# Fitting an antibody Fv to a Streptomyces activator domain

A tryptophan, bulky and aromatic, stands out in a largely helical site where leucines and histidines mix with arginines and glutamates. The site belongs to a bacterial transcriptional activator domain-containing protein from an unclassified Streptomyces, and the sequence may be just one domain of it.

Target: MATEAMQVDVHTFTETALGVVQGYGSPLPAHLPLGLLGGEDLLPGWDEDWVLLERERLRQLRLHALDALAETLVRQGKPALALEAAWASVRTEPLRESGHRVVVSVHLAEGNLSEAVHHYQAFRRLLNEELGVEPSPQFTRMLPVHRPGRALRDRP

Starting antibody Fv: VH: QVQLVQSGAEVKKPGASVKVSCKASGYILEMYAISWVRQAPGQGIEWMGWITLQSGDANYAQKVQGRVTMTTDRSTSTAYMDLRSLRSDDTAVYYCARQYPLSPSRKHRLGSIDVWGQGTTVTVSS VL: DVVMTQSPLSLPVTLGQPASISCRSSQSLLNSRGFNDLNWFQQRPGQSPRRLIYKASRRASGVPDRFSGSGSGTDFTLKISRVEAEDVGFYYCMQNGHLPLTFGGGTKVEIK

Folding the sequences together gives this model.
């Protein structure tokens, strides 16, 4: 039955995502898990409350798994794969800071300081325009070249 | 600098199709989408939908659903809008524009649009 | 669909004088964070639109400070404190608080 097949798919996705979040992936995966990089929403076209809540739970789990996967891949010296996971996180939720911190951390790990700063500034602009807030101090502290006070905003 | 560069003007007969390209540069493409809008002579501006350059996920305004296909080529940072079964009332200037992503609310909203392409005039005449 | 109504449709102005354009939405544009999802665009003759104002009152980068936006909820105003010759063209409001995105019918600004 379609419901049983969907239960198996959700179960497999959940096991993969939890394994990544919990750090079971000490050995580097030979490839990125396809279920984490994309896929359709649970029960497309349904709008019942329980479906909407389950979609949100799975989406949040995917986001946390992608961030954890990217961080693990950076530590294992696999920055190209780390960027793929980080970009999947950013594309899913462009206003969520943690995906962007992972992108910046990959650039910093490769010594690409100008790309790291450029990405941070692009995220800061997006966040300010959409939500009127600044990135966290945690994100700002990742960048050693932050220079206060010389932008046009310092003028009365 | 942020640029959206569109393909040149097109003259088509009714029943034909047209494909307009929009090449994006000067910003981090993963953080934004592309909206398509059109402006007919002496008419207002009509929003047609949006697409993400990196994933190719497209969302169409109901008014044009079924006749329009939006696609991307990630390797060239180019979005495409393909309009089929052209009618004379499809004569317009077609614009792509940089679309800010959804607000934290997931329902029924998009962000602003800020940078527009130069426009592509599509003329549909017998 | 949210209907956006602009007035006036045509606005003859005198150089150096103020100008004002009104935009009314059929639904509130005030979002849950207290921002109004209302934008103003300028389209000079022969050019594509340029964003002037977003979130009702925030000036886009590079836009002269003679342009200002105000209003909340359903009623919004674009003001030009001192009109210059380069300000000739069409002005459109656009809402992004609801799908689909919808535009006002435009206001043609001309020099008397």

Every structure and outcome here comes from computational prediction, with nothing measured. Binder residues carry HC or LC for heavy or light chain, numbered sequentially along each chain, and unprefixed residues are the target's. Each mutant is compared with the parent sequence, the best design up to that point.

## 1. HC Q54->M + LC Y54->H

HC Q54, in CDR-H2, rests against R91, and the framework residue LC Y54 lies against E129. The binder bearing both mutations is predicted to stick to the target better than the parent sequence, and it takes over that role.

HC M54 keeps R91 and also reaches W87, while LC H54 adds a hydrogen bond to E129. A flexible, nonpolar methionine plausibly suits the tryptophan ring and the arginine's hydrocarbon stem, though either mutation could explain the gain.

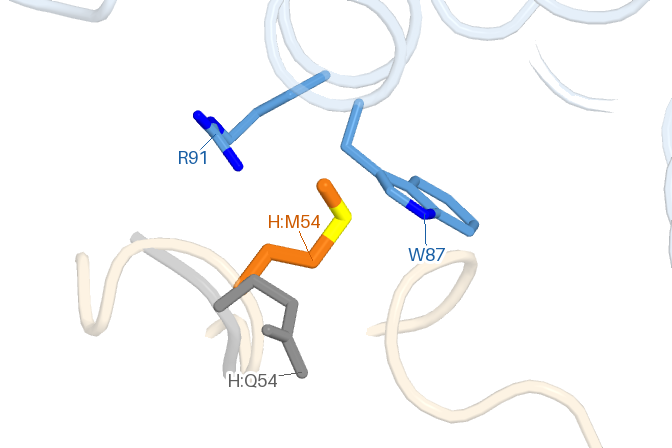
HC Q54->M beside W87 and R91, with the old side chain gray, the new one orange and target residues blue. Here and below, any dashes link polar atoms that lie close in one sampled model; the discussion ignores those that don't recur across predictions.

## 2. HC Y100->F + HC P104->Y

In CDR-H3, HC Y100 contacts L126 and E129, while HC P104 only grazes T92. Binding-wise, this mutant is predicted to be improved, and both mutations carry forward.

HC F100 keeps the same partners, so the hydroxyl looks dispensable beside the nonpolar L126. HC Y104 finds no stable partner in this model, and HC R106 no longer sits near the like-charged R59. The contacts do not clearly account for the improvement.

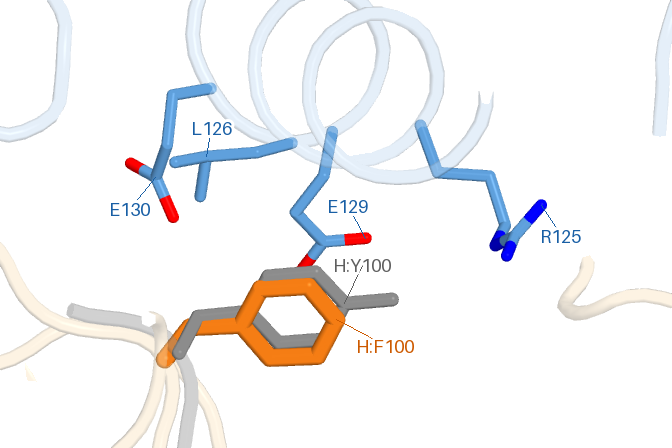
HC Y100->F with R125, L126, E129 and E130.

## 3. HC M31->H + HC L53->Q

HC M31, in CDR-H1, nestles among H119, A122, F123 and L126, whereas HC L53 in CDR-H2 has no lasting target contact. Introducing the pair is expected to lower binding sharply, so the parent sequence stays.

The mutant cannot be placed on the target with confidence, leaving no new contacts to read. A rigid, polar histidine may fit this mostly nonpolar patch poorly, but the glutamine could also unsettle CDR-H2.

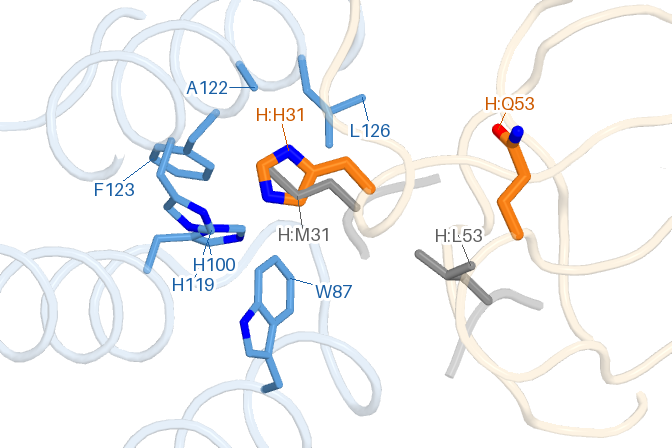
HC M31->H + HC L53->Q with W87, H100, H119, A122, F123 and L126.

## 4. LC R33->Y + LC H54->Y

LC R33, in CDR-L1, leans on L131, and LC H54 hydrogen-bonds to E129. The binder bearing these mutations is predicted to hold the target better and becomes the parent sequence.

LC Y33 spans L95 and L131, and an aromatic ring is probably a better partner for leucines than a charged arginine. The restored LC Y54 touches E129 without the hydrogen bond, which suggests that bond is not essential. Elsewhere, HC Y32 gains a hydrogen bond to R125.

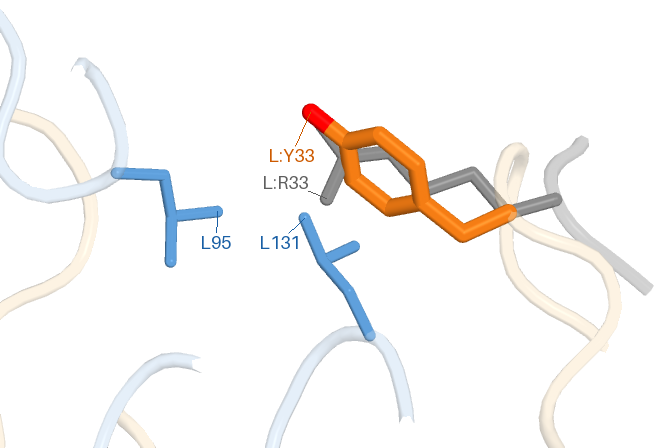
LC R33->Y with L95 and L131.

## 5. HC L29->S + HC P101->L

HC L29, in CDR-H1, makes no consistent contact, and HC P101 in CDR-H3 just brushes P94. Predicted binding is essentially unchanged for this mutant, and the parent sequence is retained.

Neither new side chain adds a contact. CDR-H1 does rearrange: HC I28 leaves W87, H118 and H119, HC Y27 settles on H118, and HC M31 picks up F123 and L126. These gains and losses may cancel.

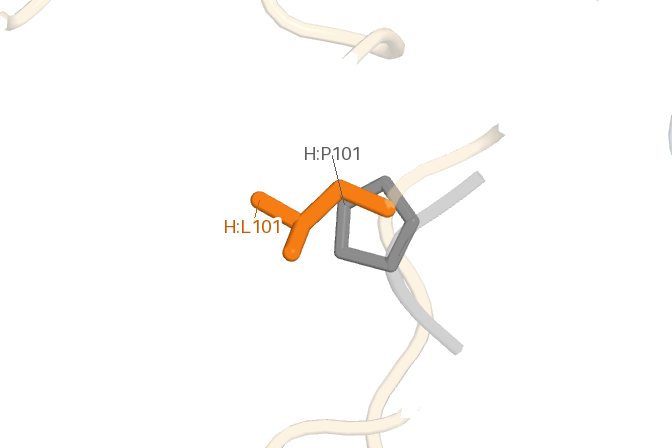
HC P101->L, with no target residue near enough to draw.

## 6. HC L29->S + HC S55->T

Neither HC L29 nor the CDR-H2 residue HC S55 has a regular partner on the target. Introducing these mutations is expected to raise binding, and both enter the parent sequence.

HC S29 skims A122 and HC T55 skims R91, too lightly to explain much. The pose shifts, however, bringing HC F100 onto R125 and HC Y104 onto P94, so the benefit is probably indirect. HC Y27 again replaces HC I28 at H118, which points to the shared serine as the cause of that swap.

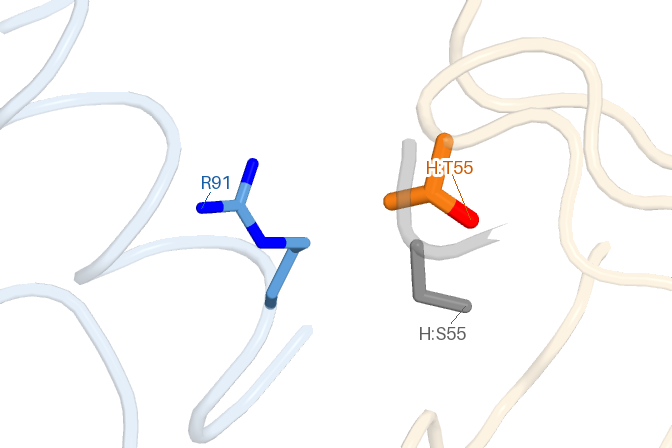
HC S55->T with R91.

## 7. LC K55->E + LC S61->L

In CDR-L2, LC K55 forms a salt bridge with E130, while LC S61 does not engage the target. The binder bearing this pair is predicted to stick far worse than the parent sequence and is dropped.

LC E55 puts a negative charge next to E130, and HC Y32 loses its bond to R125. Since LC L61 still has no partner, turning attraction into repulsion is the likeliest cause.

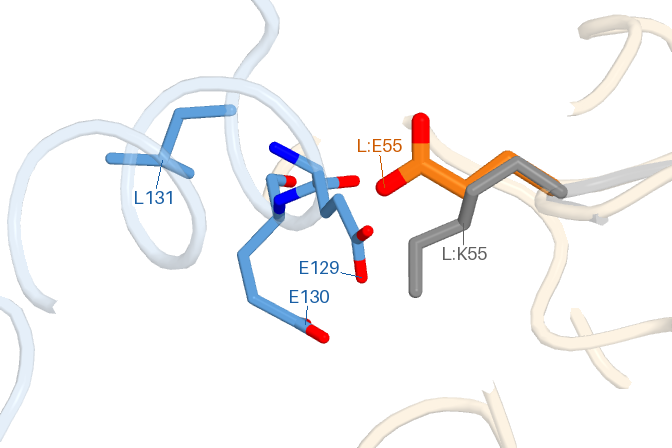
LC K55->E with E129, E130 and L131.

## 8. HC F100->N + LC R58->K

HC F100 lies against R125 and L126, and LC R58 in CDR-L2 hydrogen-bonds to N128, including its backbone. Binding-wise, the mutant is modelled as impaired, and it is set aside.

HC N100 keeps L126 and hydrogen-bonds to E129 and E130, but gives up R125. LC K58 loses N128, and in the shifted pose HC M31 leaves W87 and H119. The new polar bonds apparently cannot make up for these losses, and lysine may lack the reach and multiple donors of arginine.

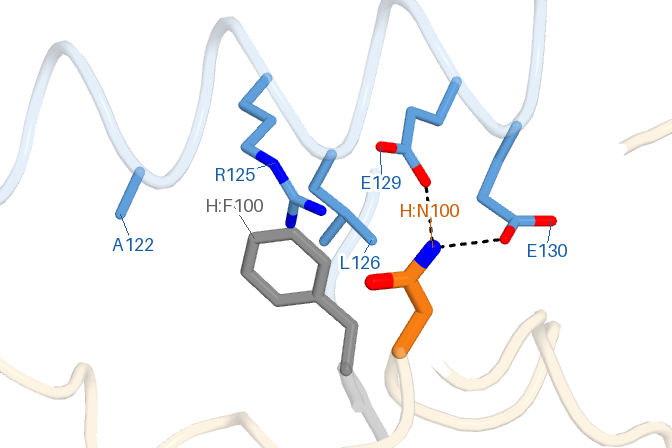
HC F100->N with A122, R125, L126, E129 and E130.

## 9. HC F100->Y + HC Y104->S

HC F100 covers R125 and L126, and HC Y104 now rests on R91 and P94. Introducing the two mutations is predicted to lower binding, so neither is kept.

HC Y100 retains L126 and bonds to the backbone of A122, but loses R125. HC S104 makes no lasting contact, probably because serine is too short to cover the surface the ring did.

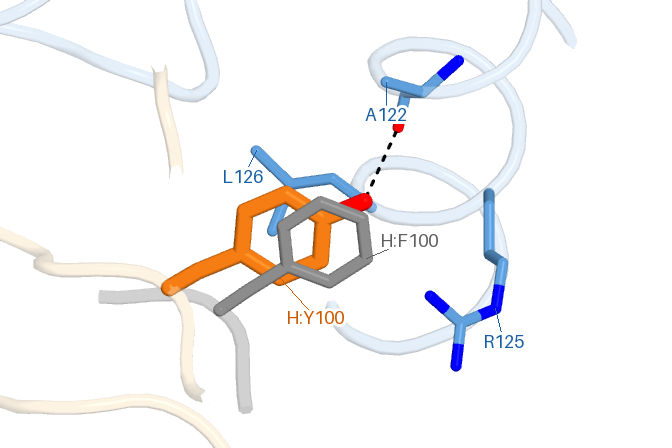
HC F100->Y with A122, R125 and L126.

## 10. HC Y32->L + HC F100->A

HC Y32, in CDR-H1, hydrogen-bonds to R125, while HC F100 presses on R125 and L126. The binder bearing these mutations is expected to stick less well, and the parent sequence stands.

HC L32 loses hold of the target, HC A100 scarcely reaches L126, and the pose moves. Removing both rings strips away their contacts with R125, a plausible cause that cannot be divided between the mutations.

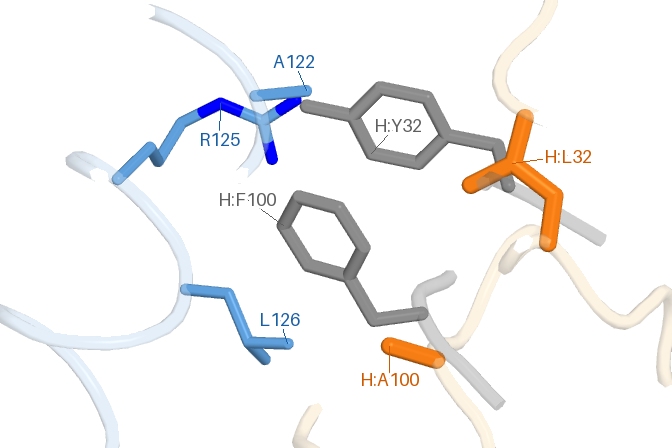
HC Y32->L + HC F100->A with A122, R125 and L126.

## 11. HC L102->F + LC R58->I

HC L102, in CDR-H3, sits against E130, and LC R58 bonds to N128. Predicted binding is severely impaired in this mutant, which is discarded.

HC F102 leaves E130 and only grazes P94, while LC I58 has no side-chain donor to offer N128. The pose shifts, costing HC M31 its W87 and H119 contacts and HC Y32 its bond to R125. Both replacements of LC R58 accompany a displaced binder, suggesting an anchoring role, though neither is tested alone.

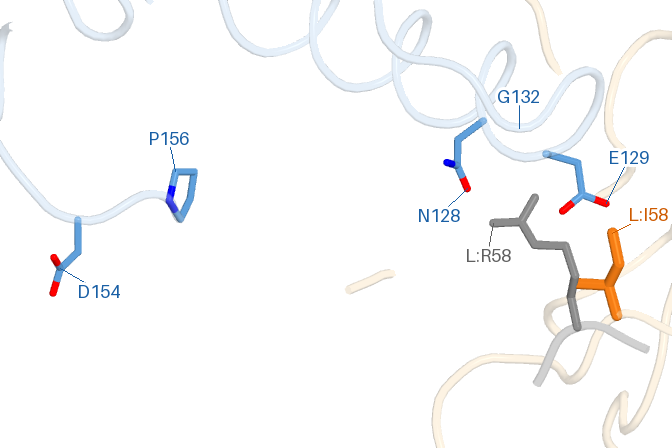
LC R58->I with N128, E129, G132, D154 and P156.

## 12. HC F100->Y + HC Y104->P

These mutations restore the starting residues where HC F100 meets R125 and L126 and HC Y104 meets R91 and P94. Introducing them is computed to lower binding, leaving the parent sequence in place.

HC Y100 again trades R125 for a bond to the A122 backbone, and HC P104 merely brushes R59 and E93. The result agrees with mutant 2 in favoring HC F100 with HC Y104, without showing which matters more.

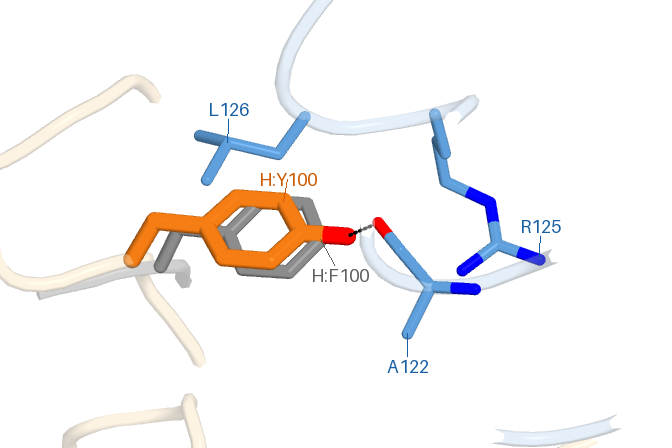
HC F100->Y with A122, R125 and L126.

## 13. HC Y27->H + HC L102->Y

HC Y27 rests on H118, and HC L102 on E130. The binder bearing this pair is predicted to stick worse than the parent sequence and is not adopted.

Both new residues keep their partners and hydrogen-bond to them, and HC Y102 also reaches P94. However, HC Y104 loses R91 and P94, and LC R51 comes near the like-charged R125. The larger HC Y102 may crowd out its neighbor, costing more than the new bonds return.

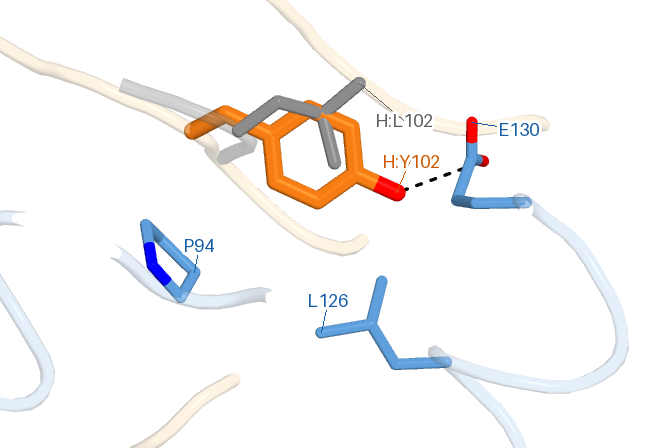
HC L102->Y with P94, L126 and E130.

## 14. HC D114->Q + LC Y33->K

HC D114, in CDR-H3, sits near the like-charged E129, and LC Y33 covers L95 and L131. Binding-wise, the mutant is predicted to be about unchanged, so the parent sequence remains.

HC Q114 replaces the repulsion with a hydrogen bond to E129, while LC K33 keeps L131 but loses L95. A gain at one position may offset a loss at the other.

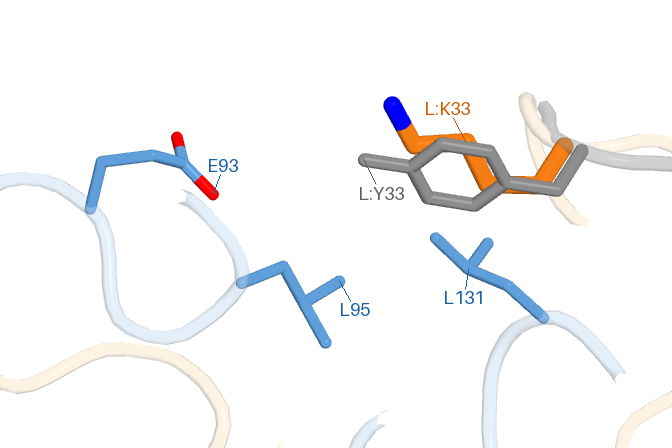
LC Y33->K with E93, L95 and L131.

## The resulting design

Mutant 6 is the best overall, with a confidently modelled interface and predicted binding far better than the start. It carries HC L29->S + HC Q54->M + HC S55->T + HC Y100->F + HC P104->Y + LC R33->Y.

Final Fv: VH: QVQLVQSGAEVKKPGASVKVSCKASGYISEMYAISWVRQAPGQGIEWMGWITLMTGDANYAQKVQGRVTMTTDRSTSTAYMDLRSLRSDDTAVYYCARQFPLSYSRKHRLGSIDVWGQGTTVTVSS VL: DVVMTQSPLSLPVTLGQPASISCRSSQSLLNSYGFNDLNWFQQRPGQSPRRLIYKASRRASGVPDRFSGSGSGTDFTLKISRVEAEDVGFYYCMQNGHLPLTFGGGTKVEIK

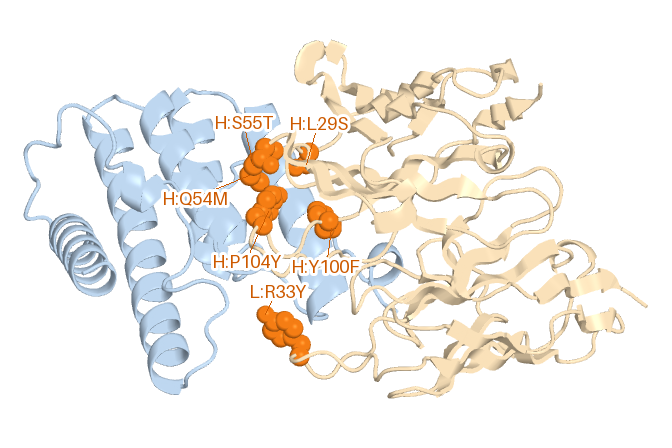
The final complex, with the target pale blue, the binder pale orange and side chains that differ from the start as orange spheres.

## What this target wants

The predictions favor flexible, nonpolar side chains around W87: HC M31 against W87, H100, H119, A122, F123 and L126, and HC M54 between W87 and R91. They favor aromatic rings nearby, with HC F100 on R125 and L126, HC Y104 on R91 and P94, and LC Y33 on L95 and L131. HC Y32 adds a hydrogen bond to R125.

Along N128, E129 and E130, the favored partners are basic: LC R58 for hydrogen bonds to N128, and LC R51 and LC K55 for salt bridges to E129 and E130. HC D114 and LC D37 remain near these glutamates, and neutralizing either alone is untested.

The models argue against an acid facing E130, histidine at HC 31, larger rings at HC 102, and trading packed aromatic surface for new hydrogen bonds. Because every mutant changes two positions, each of these preferences is an inference.